# Antibody Fv variants against an XRE family regulator

The target was an XRE family DNA-binding transcriptional regulator from the Chryseobacterium group.

Target sequence: MQLRIKEVAKRKGYTMVRLSEILKLDATTMSRYNSGTVEPPLSRLEQIAKELDCEIVELLPVGEKFGHWEINGEWLGIRKK

Starting Fv: VH: QVQLQESGPGLVKPSETLSLTCTVSGFTVSRYNHHWVRQAPGKGLEWLGVISKLEHTHYNTPFTSRLTISVDTSKNQFSLKLSSVTAADTAVYYCARAYGNAIDHWGQGTLVTVSS VL: EIVLTQSPDFQSVTPKEKVTITCRASQSVDFALHWYQQKPDQSPKLLIKHVDTLESGIPSRFSGSGSGTDFTLTINSLEAEDAATYYCQQSYRLPITFGQGTKLEIK

Here is the predicted structure of the unmutated complex.
């Protein structure tokens, strides 16, 4: 399952390198979490969301019937397409 | 009205520990990443280190053995201790707040002189 | 460690003229490049974050551009109050580093 860490990090003004550094996490591991190559523990997602000042659900894909809704860089929630 | 204010002794003797406190107002200290930066007289800006919202610390390489950054959420403060100081540590010390990768607010700075 | 080199070190400029300050990074810093203004005896003040995003309250005569390793701060009609030292700063990787500064004076 591909995650949205890179997308949300960019909106919050983080490079993936810097986000990994501040969380004391290897950048390769972070990239693998984002691509879905390695599944992170839920506790790790919580730490990532806290650092990014976002909700865990913003980091998750929502399938084909729903989408993440954003206006002017502000996440507003999940809406039916 | 986001504010950061450094406090601590302006004069420190060589070999002793420099100790500064940053008191913040207008925001909760635990919601941002916090930096210390210094500027020697007539010189540029030097990054010392950061403490994250998760209380992880990262120090610039020259300071890893001498620097401690900590946070006290009950007082809405964070602090710096730099041990074994020499005249080379004489500088204006700034505390600062970051959102994402950008430092967006700075304290007014405090001059610390290391002298016998 | 990423070294940032600014040019020029010093510039004396006539009011109302355009000023350009450059910052070159020793390796790519992506979008993690910021500009600060520091007036004498004052703390640094954020002008521009993430290459080109103007901080709230900063006059529109300030702008930033660039990518990768080459970045520019532009002041499009210099005012007397803009006399200051300007620093670029990268936050792509720790340790955070600053350029050596560019001092602007008014003729």
């Amino acid at each position: 399952m591909q995650l949205r860490i890179k997308e949300v990090a960019k909106r919050k003004g983080y490079t993936m390198v810097r986000l990994s550094e501040i969380l004391k996490l290897d950048a390769t591991t972070m990239s693998r979490y984002n691509s879905g190559t390695v599944e992170p523990p839920l506790s790790r997602l919580e730490q990532i969301a806290k650092e990014l000042d976002c909700e865990i659900v913003e980091l998750l894909p929502v399938g084909e019937k729903f989408g993440h809704w954003e206006i002017n860089g502000e996440w507003l929630g999940i809406r039916k397409k | 009205q986001v504010q950061l204010q450094e406090s601590g002794p302006g004069l420190v003797k060589p070999s002793e520990t420099l100790s500064l406190t940053c008191t913040v107002s207008g925001f909760t200290v635990s919601r941002y990443n916090h930096h210390w930066v210094r500027q020697a007289p007539g010189k540029g800006l030097e990054w010392l280190g950061v403490i994250s919202k998760l209380e992880h610390t990262h120090y610039n390489t020259p300071f890893t053995s001498r620097l401690t950054i900590s946070v006290d959420t009950s007082k809405n403060q964070f602090s710096l201790k730099l041990s074994s100081v020499t005249a080379a540590d004489t500088a204006v010390y700034y505390c600062a707040r970051a959102y994402g990768n950008a430092i967006d607010h700075w304290g007014q700075g405090t001059l610390v002189t290391v002298s016998s | 460690e990423i070294v940032l080199t600014q040019s020029p070190d010093f510039q004396s400029v006539t009011p109302k003229e355009k000023v350009t300050i450059t910052c070159r990074a020793s390796q790519s810093v992506d979008f993690a490049l910021h500009w600060y203004q520091q007036k004498p005896d004052q703390s640094p003040k954020l002008l521009i974050k993430h290459v080109d995003t103007l901080e709230s309250g900063i006059p529109s005569r300030f702008s930033g551009s660039g990518s990768g390793t080459d970045f520019t701060l532009t002041i499009n009609s210099l005012e007397a109050e803009d006399a200051a030292t300007y620093y670029c700063q990268q936050s792509y990787r720790l340790p955070i580093t600053f350029g050596q500064g560019t001092k602007l004076e008014i003729k």

All structures and binding effects here were computed, and none was tested by experiment.

## CDR-L3 and the heavy-chain loops

After L:Tyr92→Gln, predicted affinity matched that of the parent, the best design so far (H: and L: mark the binder's sequentially numbered heavy and light chains, and target residues have no prefix). The tyrosine had rested on Thr15 and Val17. Glutamine lost Val17 but hydrogen-bonded to Thr15, while L:Asp30 reached Thr15 and H:Arg31 formed a salt bridge with Asp53. These changes apparently balanced, and the parent stayed.

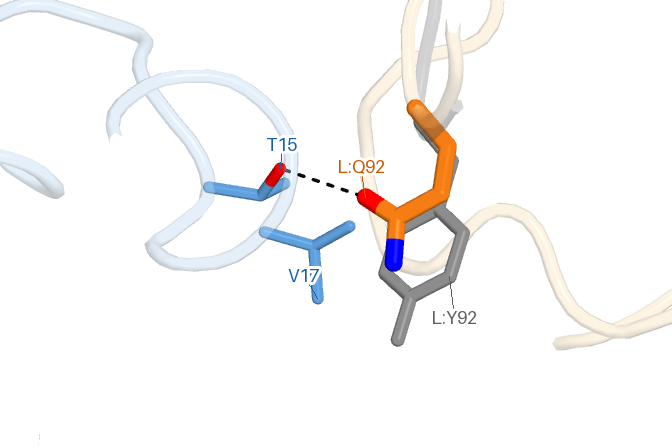
L:Tyr92→Gln, with the old side chain gray, the new one orange, and target Thr15 and Val17 blue. Each close-up shows one of several predicted models, with close polar atoms joined by dashes; the text follows the consensus of the predictions, so the two can differ.

In the H:Gly100→Ala + L:Tyr92→Arg + L:Leu94→Tyr mutant, computed binding was far weaker than in the parent. L:Leu94 had lain against Arg18 and Glu21, where a larger ring may not fit. The mutant could not be placed reliably, however, and no single replacement could be blamed.

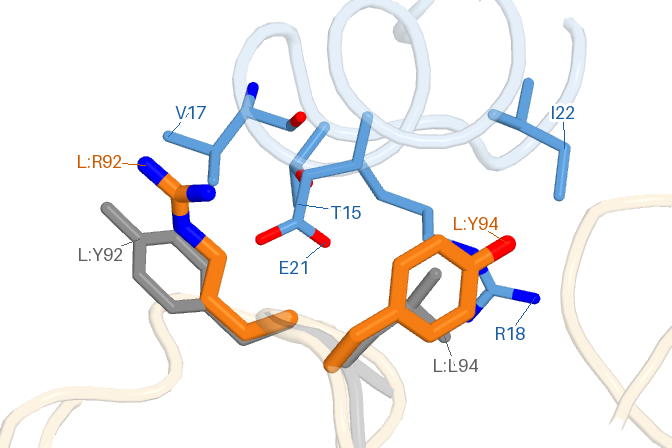
L:Leu94→Tyr + L:Tyr92→Arg on the parent's pose, near Val17, Arg18 and Glu21.

Next came H:Asn33→Leu, which left predicted binding about the same and was not kept. A hydrogen bond to Glu51 gave way to nonpolar contact with Tyr14 and Ile22, seemingly an even trade. Arg18 also exchanged its contacts with L:Ser91 and L:Leu94 for hydrogen bonds to CDR-H3.

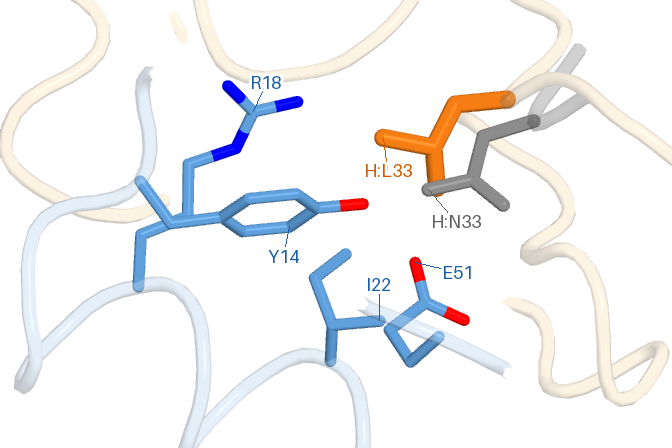
H:Asn33→Leu beside Tyr14, Ile22 and Glu51.

After L:Tyr92→Trp, the binder showed a large predicted loss of affinity and no dependable binding geometry. Since glutamine had been tolerated, the double ring was perhaps too bulky for the space beside Thr15 and Val17.

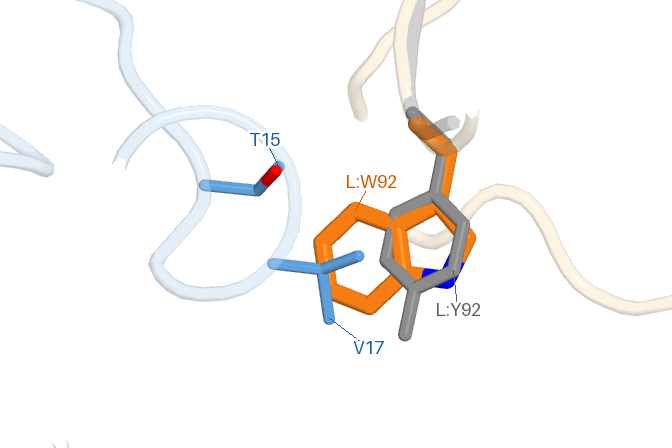
L:Tyr92→Trp on the parent's pose, beside Thr15 and Val17.

In the H:His58→Val + H:Asn101→Phe + L:Arg93→Ala mutant, modelled binding was far weaker. H:His58 had hydrogen-bonded to the backbone of Glu21 and Ile22, H:Asn101 had fitted against Gly13, Tyr14 and Arg18, and L:Arg93 had paired with Glu21. Losing three polar side chains plausibly cost too much, though the mutant's structure remained uncertain.

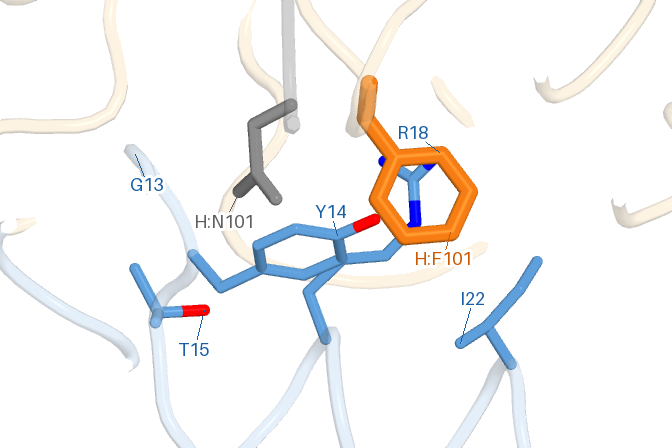
H:Asn101→Phe on the parent's pose, near Gly13, Tyr14 and Arg18.

## The helix from Val17 to Ile22

L:Arg93→Leu followed, and was predicted to hurt binding badly. Arginine had leaned on Val17 while forming a salt bridge with Glu21. Leucine could offer nonpolar contact but no charge, a likely reason why no convincing complex emerged.

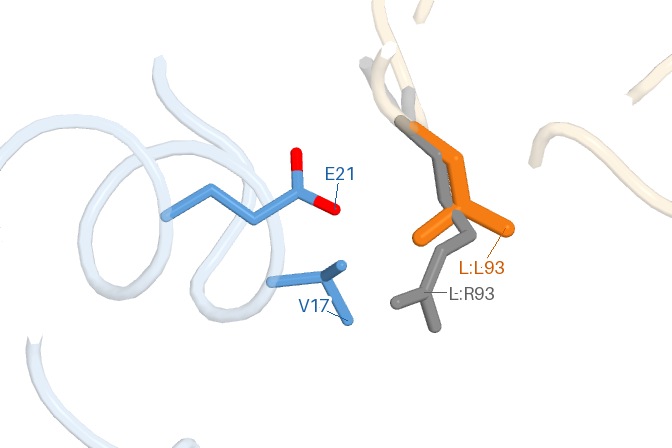
L:Arg93→Leu on the parent's pose, beside Val17 and Glu21.

After L:Arg93→Asn, computed affinity fell far below the parent's, and the binder's placement was unclear. A short, neutral amide apparently could not stand in for arginine's reach and charge at Glu21.

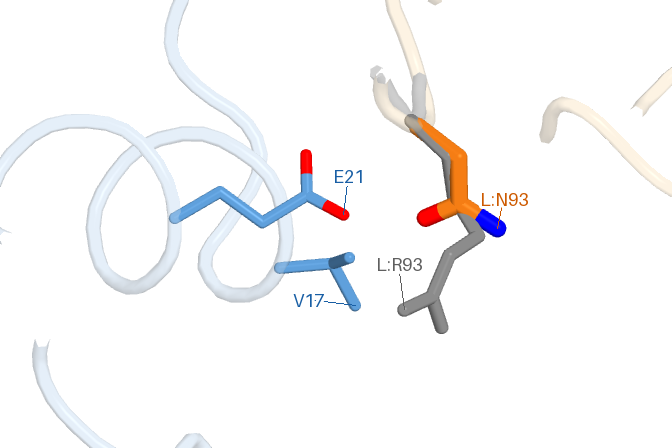
L:Arg93→Asn on the parent's pose, beside Val17 and Glu21.

In the H:Ser52→Arg mutant, predicted binding was far weaker. The small serine had sat against Ile22. No reliable structure resulted, but a long, charged side chain probably crowded this hydrophobic spot.

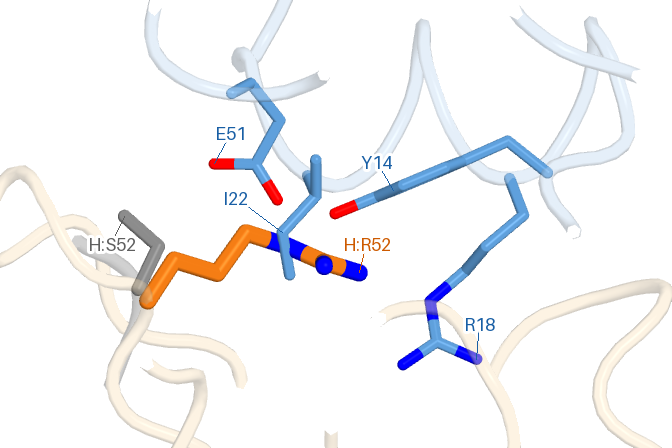
H:Ser52→Arg on the parent's pose, near Tyr14, Arg18 and Ile22.

## CDR-H3 and the surroundings of Arg18

The next replacement, H:Gly100→Leu, was predicted to hurt binding. Glycine had only grazed Lys12, Gly13 and Tyr14. A branched hydrophobic group may suit that polar edge poorly, though the model was too uncertain to show it.

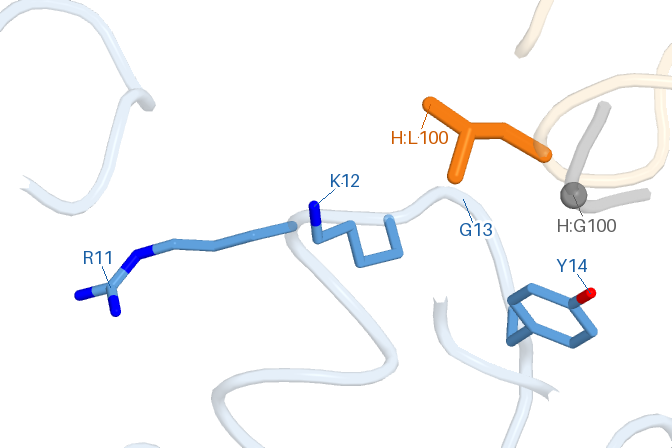
H:Gly100→Leu on the parent's pose, near Lys12, Gly13 and Tyr14.

After L:Ile96→Val, the binder showed a large gain in predicted affinity and became the parent. Both side chains made only marginal contact with Arg18, but H:Asn101 gained a hydrogen bond to it. Trimming one carbon may have let Arg18 settle better, although the contacts hardly explained so large a gain.

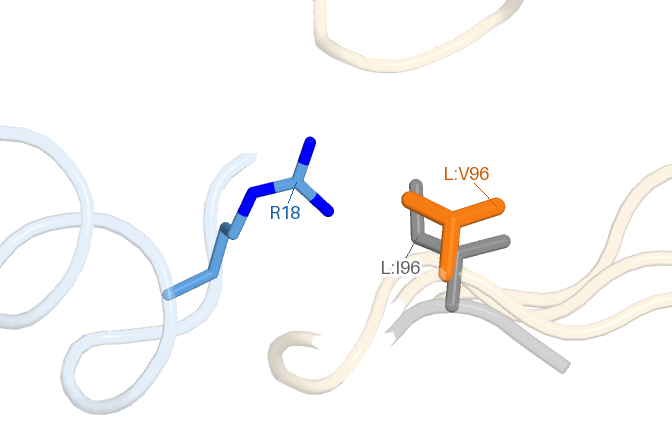
L:Ile96→Val beside Arg18.

In the H:Gly100→Asn + H:Asn101→Trp + L:Asp30→Gln mutant, computed binding was far weaker than in the new parent, with no trustworthy geometry. H:Asn101 had hydrogen-bonded to Arg18 and the Gly13 backbone, whereas the other two positions scarcely met the target. Tryptophan was therefore a suspect, but was not tested alone.

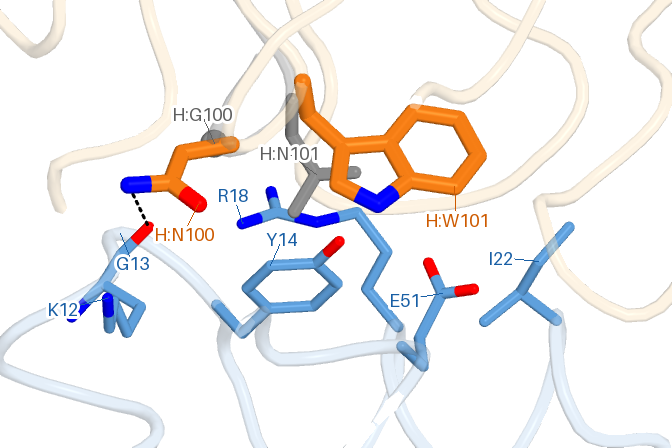
H:Asn101→Trp + H:Gly100→Asn near Gly13, Tyr14 and Arg18.

## CDR-H2

Then came H:His56→Tyr, which made little difference to predicted binding and was set aside. Both rings lay against Leu23 and Lys24. A new hydrogen bond to Gln47 seemed to offset the one lost to the Ile22 backbone.

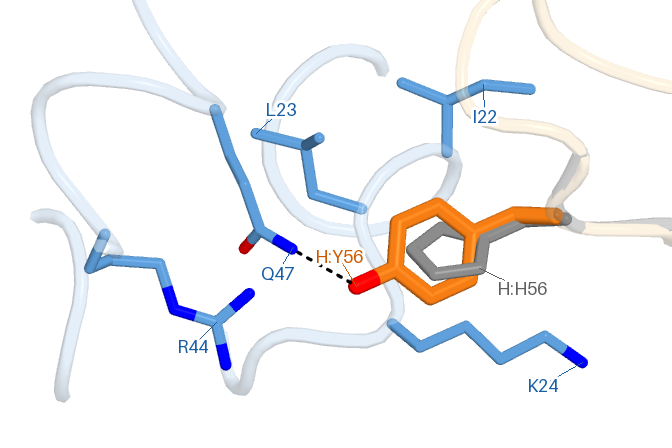
H:His56→Tyr among Ile22, Leu23, Lys24 and Gln47.

After H:Lys53→Tyr + H:Leu54→Asp + H:His56→Val, modelled affinity dropped sharply and the complex was poorly defined. The original residues had hydrogen-bonded to the backbone of Lys50, Glu51 and Ile22 and covered Gln47. Removing a positive charge and adding a negative one near Glu51 may have contributed, but the effects were inseparable.

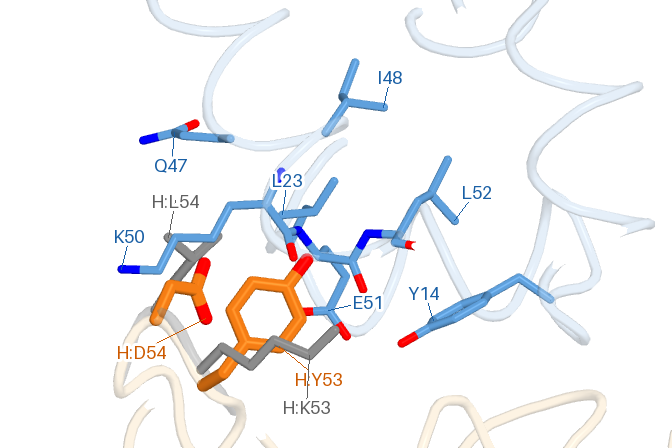
H:Lys53→Tyr + H:Leu54→Asp on the parent's pose, near Gln47, Lys50 and Glu51.

## The Gly13 loop and its neighbours

In the H:Gly100→Gln mutant, predicted binding was stronger, and it became the parent. Glutamine reached Lys12 and lay against it, although H:Tyr99 lost its hydrogen bond and packing with Asp53. Its flexible, polar-tipped side chain may suit this edge better than leucine, which had been tried in an earlier parent.

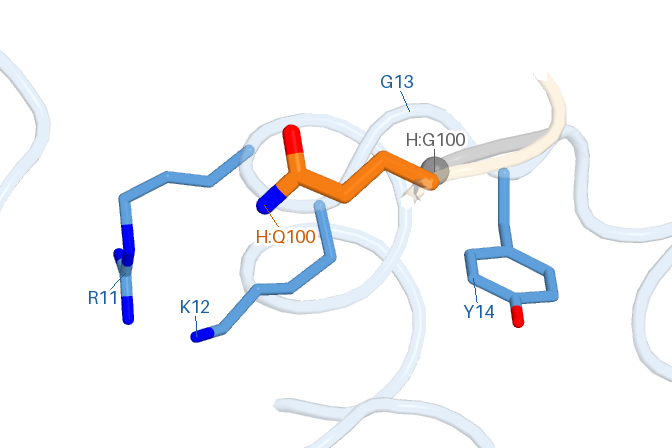
H:Gly100→Gln beside Lys12, Gly13 and Tyr14.

The combination H:Tyr99→Lys + L:Phe31→Asp + L:Tyr92→Gln came next, and was expected to hurt binding severely. L:Phe31 had spread across Lys10, Gly13, Tyr14 and Thr15, a surface aspartate could hardly cover. That loss was a plausible cause, since H:Tyr99 was now peripheral and L:Tyr92→Gln had earlier been neutral. No reliable structure was available to check this.

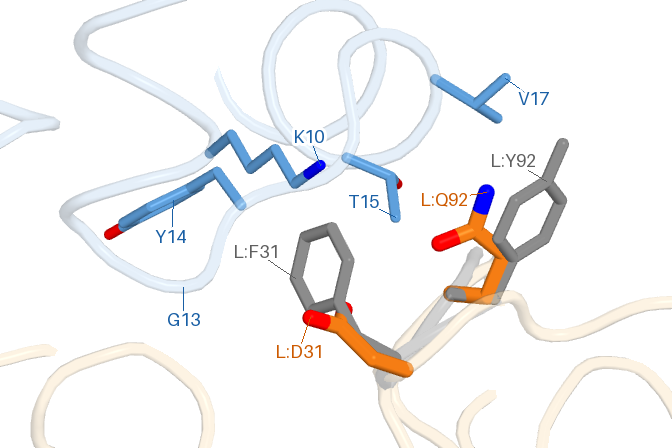
L:Tyr92→Gln + L:Phe31→Asp on the parent's pose, near Lys10, Tyr14 and Thr15.

After H:Asn33→Asp + H:His35→Tyr + H:His58→Met, predicted affinity rose, and all three were carried forward. H:Tyr35 hydrogen-bonded to Arg18, which histidine had hardly reached, while L:Ser91 lost its bond to that residue. H:Met58 kept only the Lys24 contact, and H:Asp33 traded a hydrogen bond to Glu51 for a nearby like charge. Meanwhile H:Lys53 gained a salt bridge to Glu51 and a hydrogen bond to Tyr14, and H:Val50 met Ile22. The gains apparently outweighed the costs, but no replacement could be credited alone.

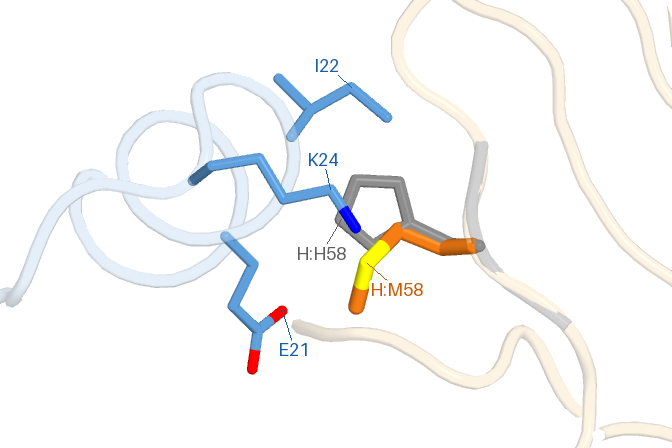
H:His58→Met beside Glu21, Ile22 and Lys24.

## CDR-L3 at Val17 and Glu21

In the L:Arg93→Tyr mutant, computed binding was far weaker than in the parent, with no clear placement. The ring might cover Val17 but could not replace the salt bridge to Glu21.

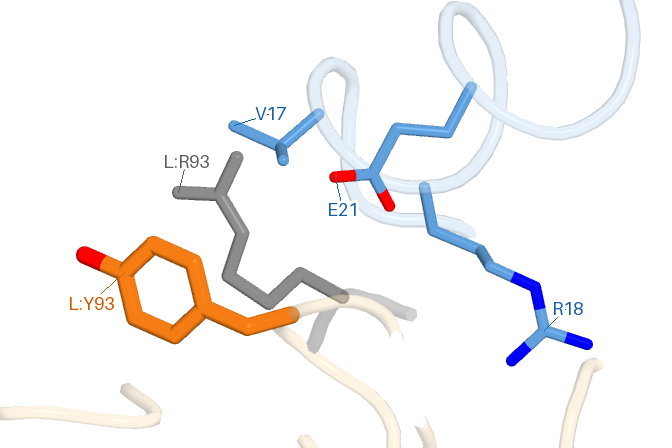
L:Arg93→Tyr on the parent's pose, near Val17, Arg18 and Glu21.

As for L:Arg93→Met, it was predicted to hurt binding greatly and gave no dependable complex. Methionine is long and flexible like arginine but neutral, again suggesting that the charge facing Glu21 mattered.

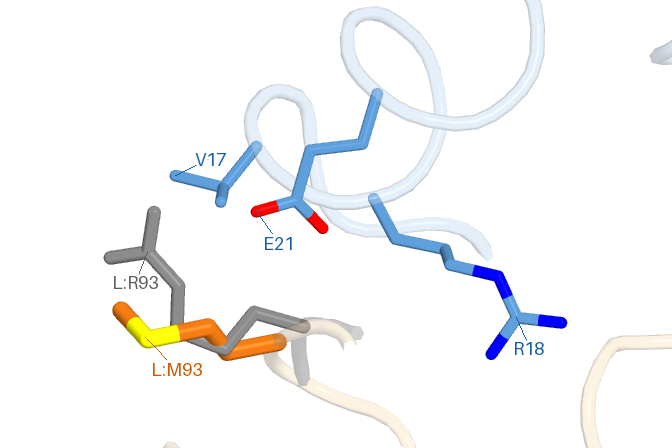
L:Arg93→Met on the parent's pose, near Val17, Arg18 and Glu21.

## The whole interface

The best design carried H:Asn33→Asp + H:His35→Tyr + H:His58→Met + H:Gly100→Gln + L:Ile96→Val. Its predicted binding was far better than the start's, and its interface was modelled with confidence.

Final Fv: VH: QVQLQESGPGLVKPSETLSLTCTVSGFTVSRYDHYWVRQAPGKGLEWLGVISKLEHTMYNTPFTSRLTISVDTSKNQFSLKLSSVTAADTAVYYCARAYQNAIDHWGQGTLVTVSS VL: EIVLTQSPDFQSVTPKEKVTITCRASQSVDFALHWYQQKPDQSPKLLIKHVDTLESGIPSRFSGSGSGTDFTLTINSLEAEDAATYYCQQSYRLPVTFGQGTKLEIK

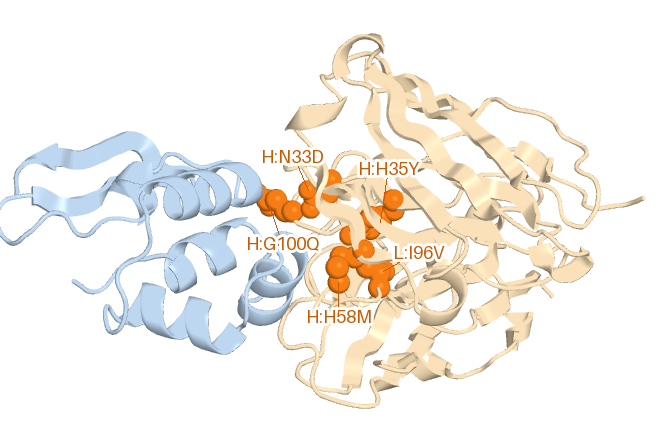
The final complex, with the target pale blue, the binder pale orange, and side chains that differ from the start as orange spheres.

The predictions favored a long, positive side chain facing Glu21, since every neutral substitute for L:Arg93 fared far worse. Around Arg18 they favored the compact L:Val96, in designs with hydrogen-bonding partners such as H:Asn101 and H:Tyr35. They also preferred the small H:Ser52 against Ile22 and the polar H:Gln100 beside Lys12.

The aromatic L:Phe31 over the Gly13 loop, the positive H:Lys53 at Glu51, and the nonpolar H:Leu54 and L:Leu94 looked worth keeping, though they were changed only in combinations. H:Asp33, H:Tyr35 and H:Met58 were supported only as a set. There was some freedom at H:His56 and L:Tyr92, where a new hydrogen bond could offset a lost contact. The predictions argued against removing the charge of L:Arg93, enlarging L:Tyr92 to tryptophan or H:Ser52 to arginine, and placing leucine at H:100.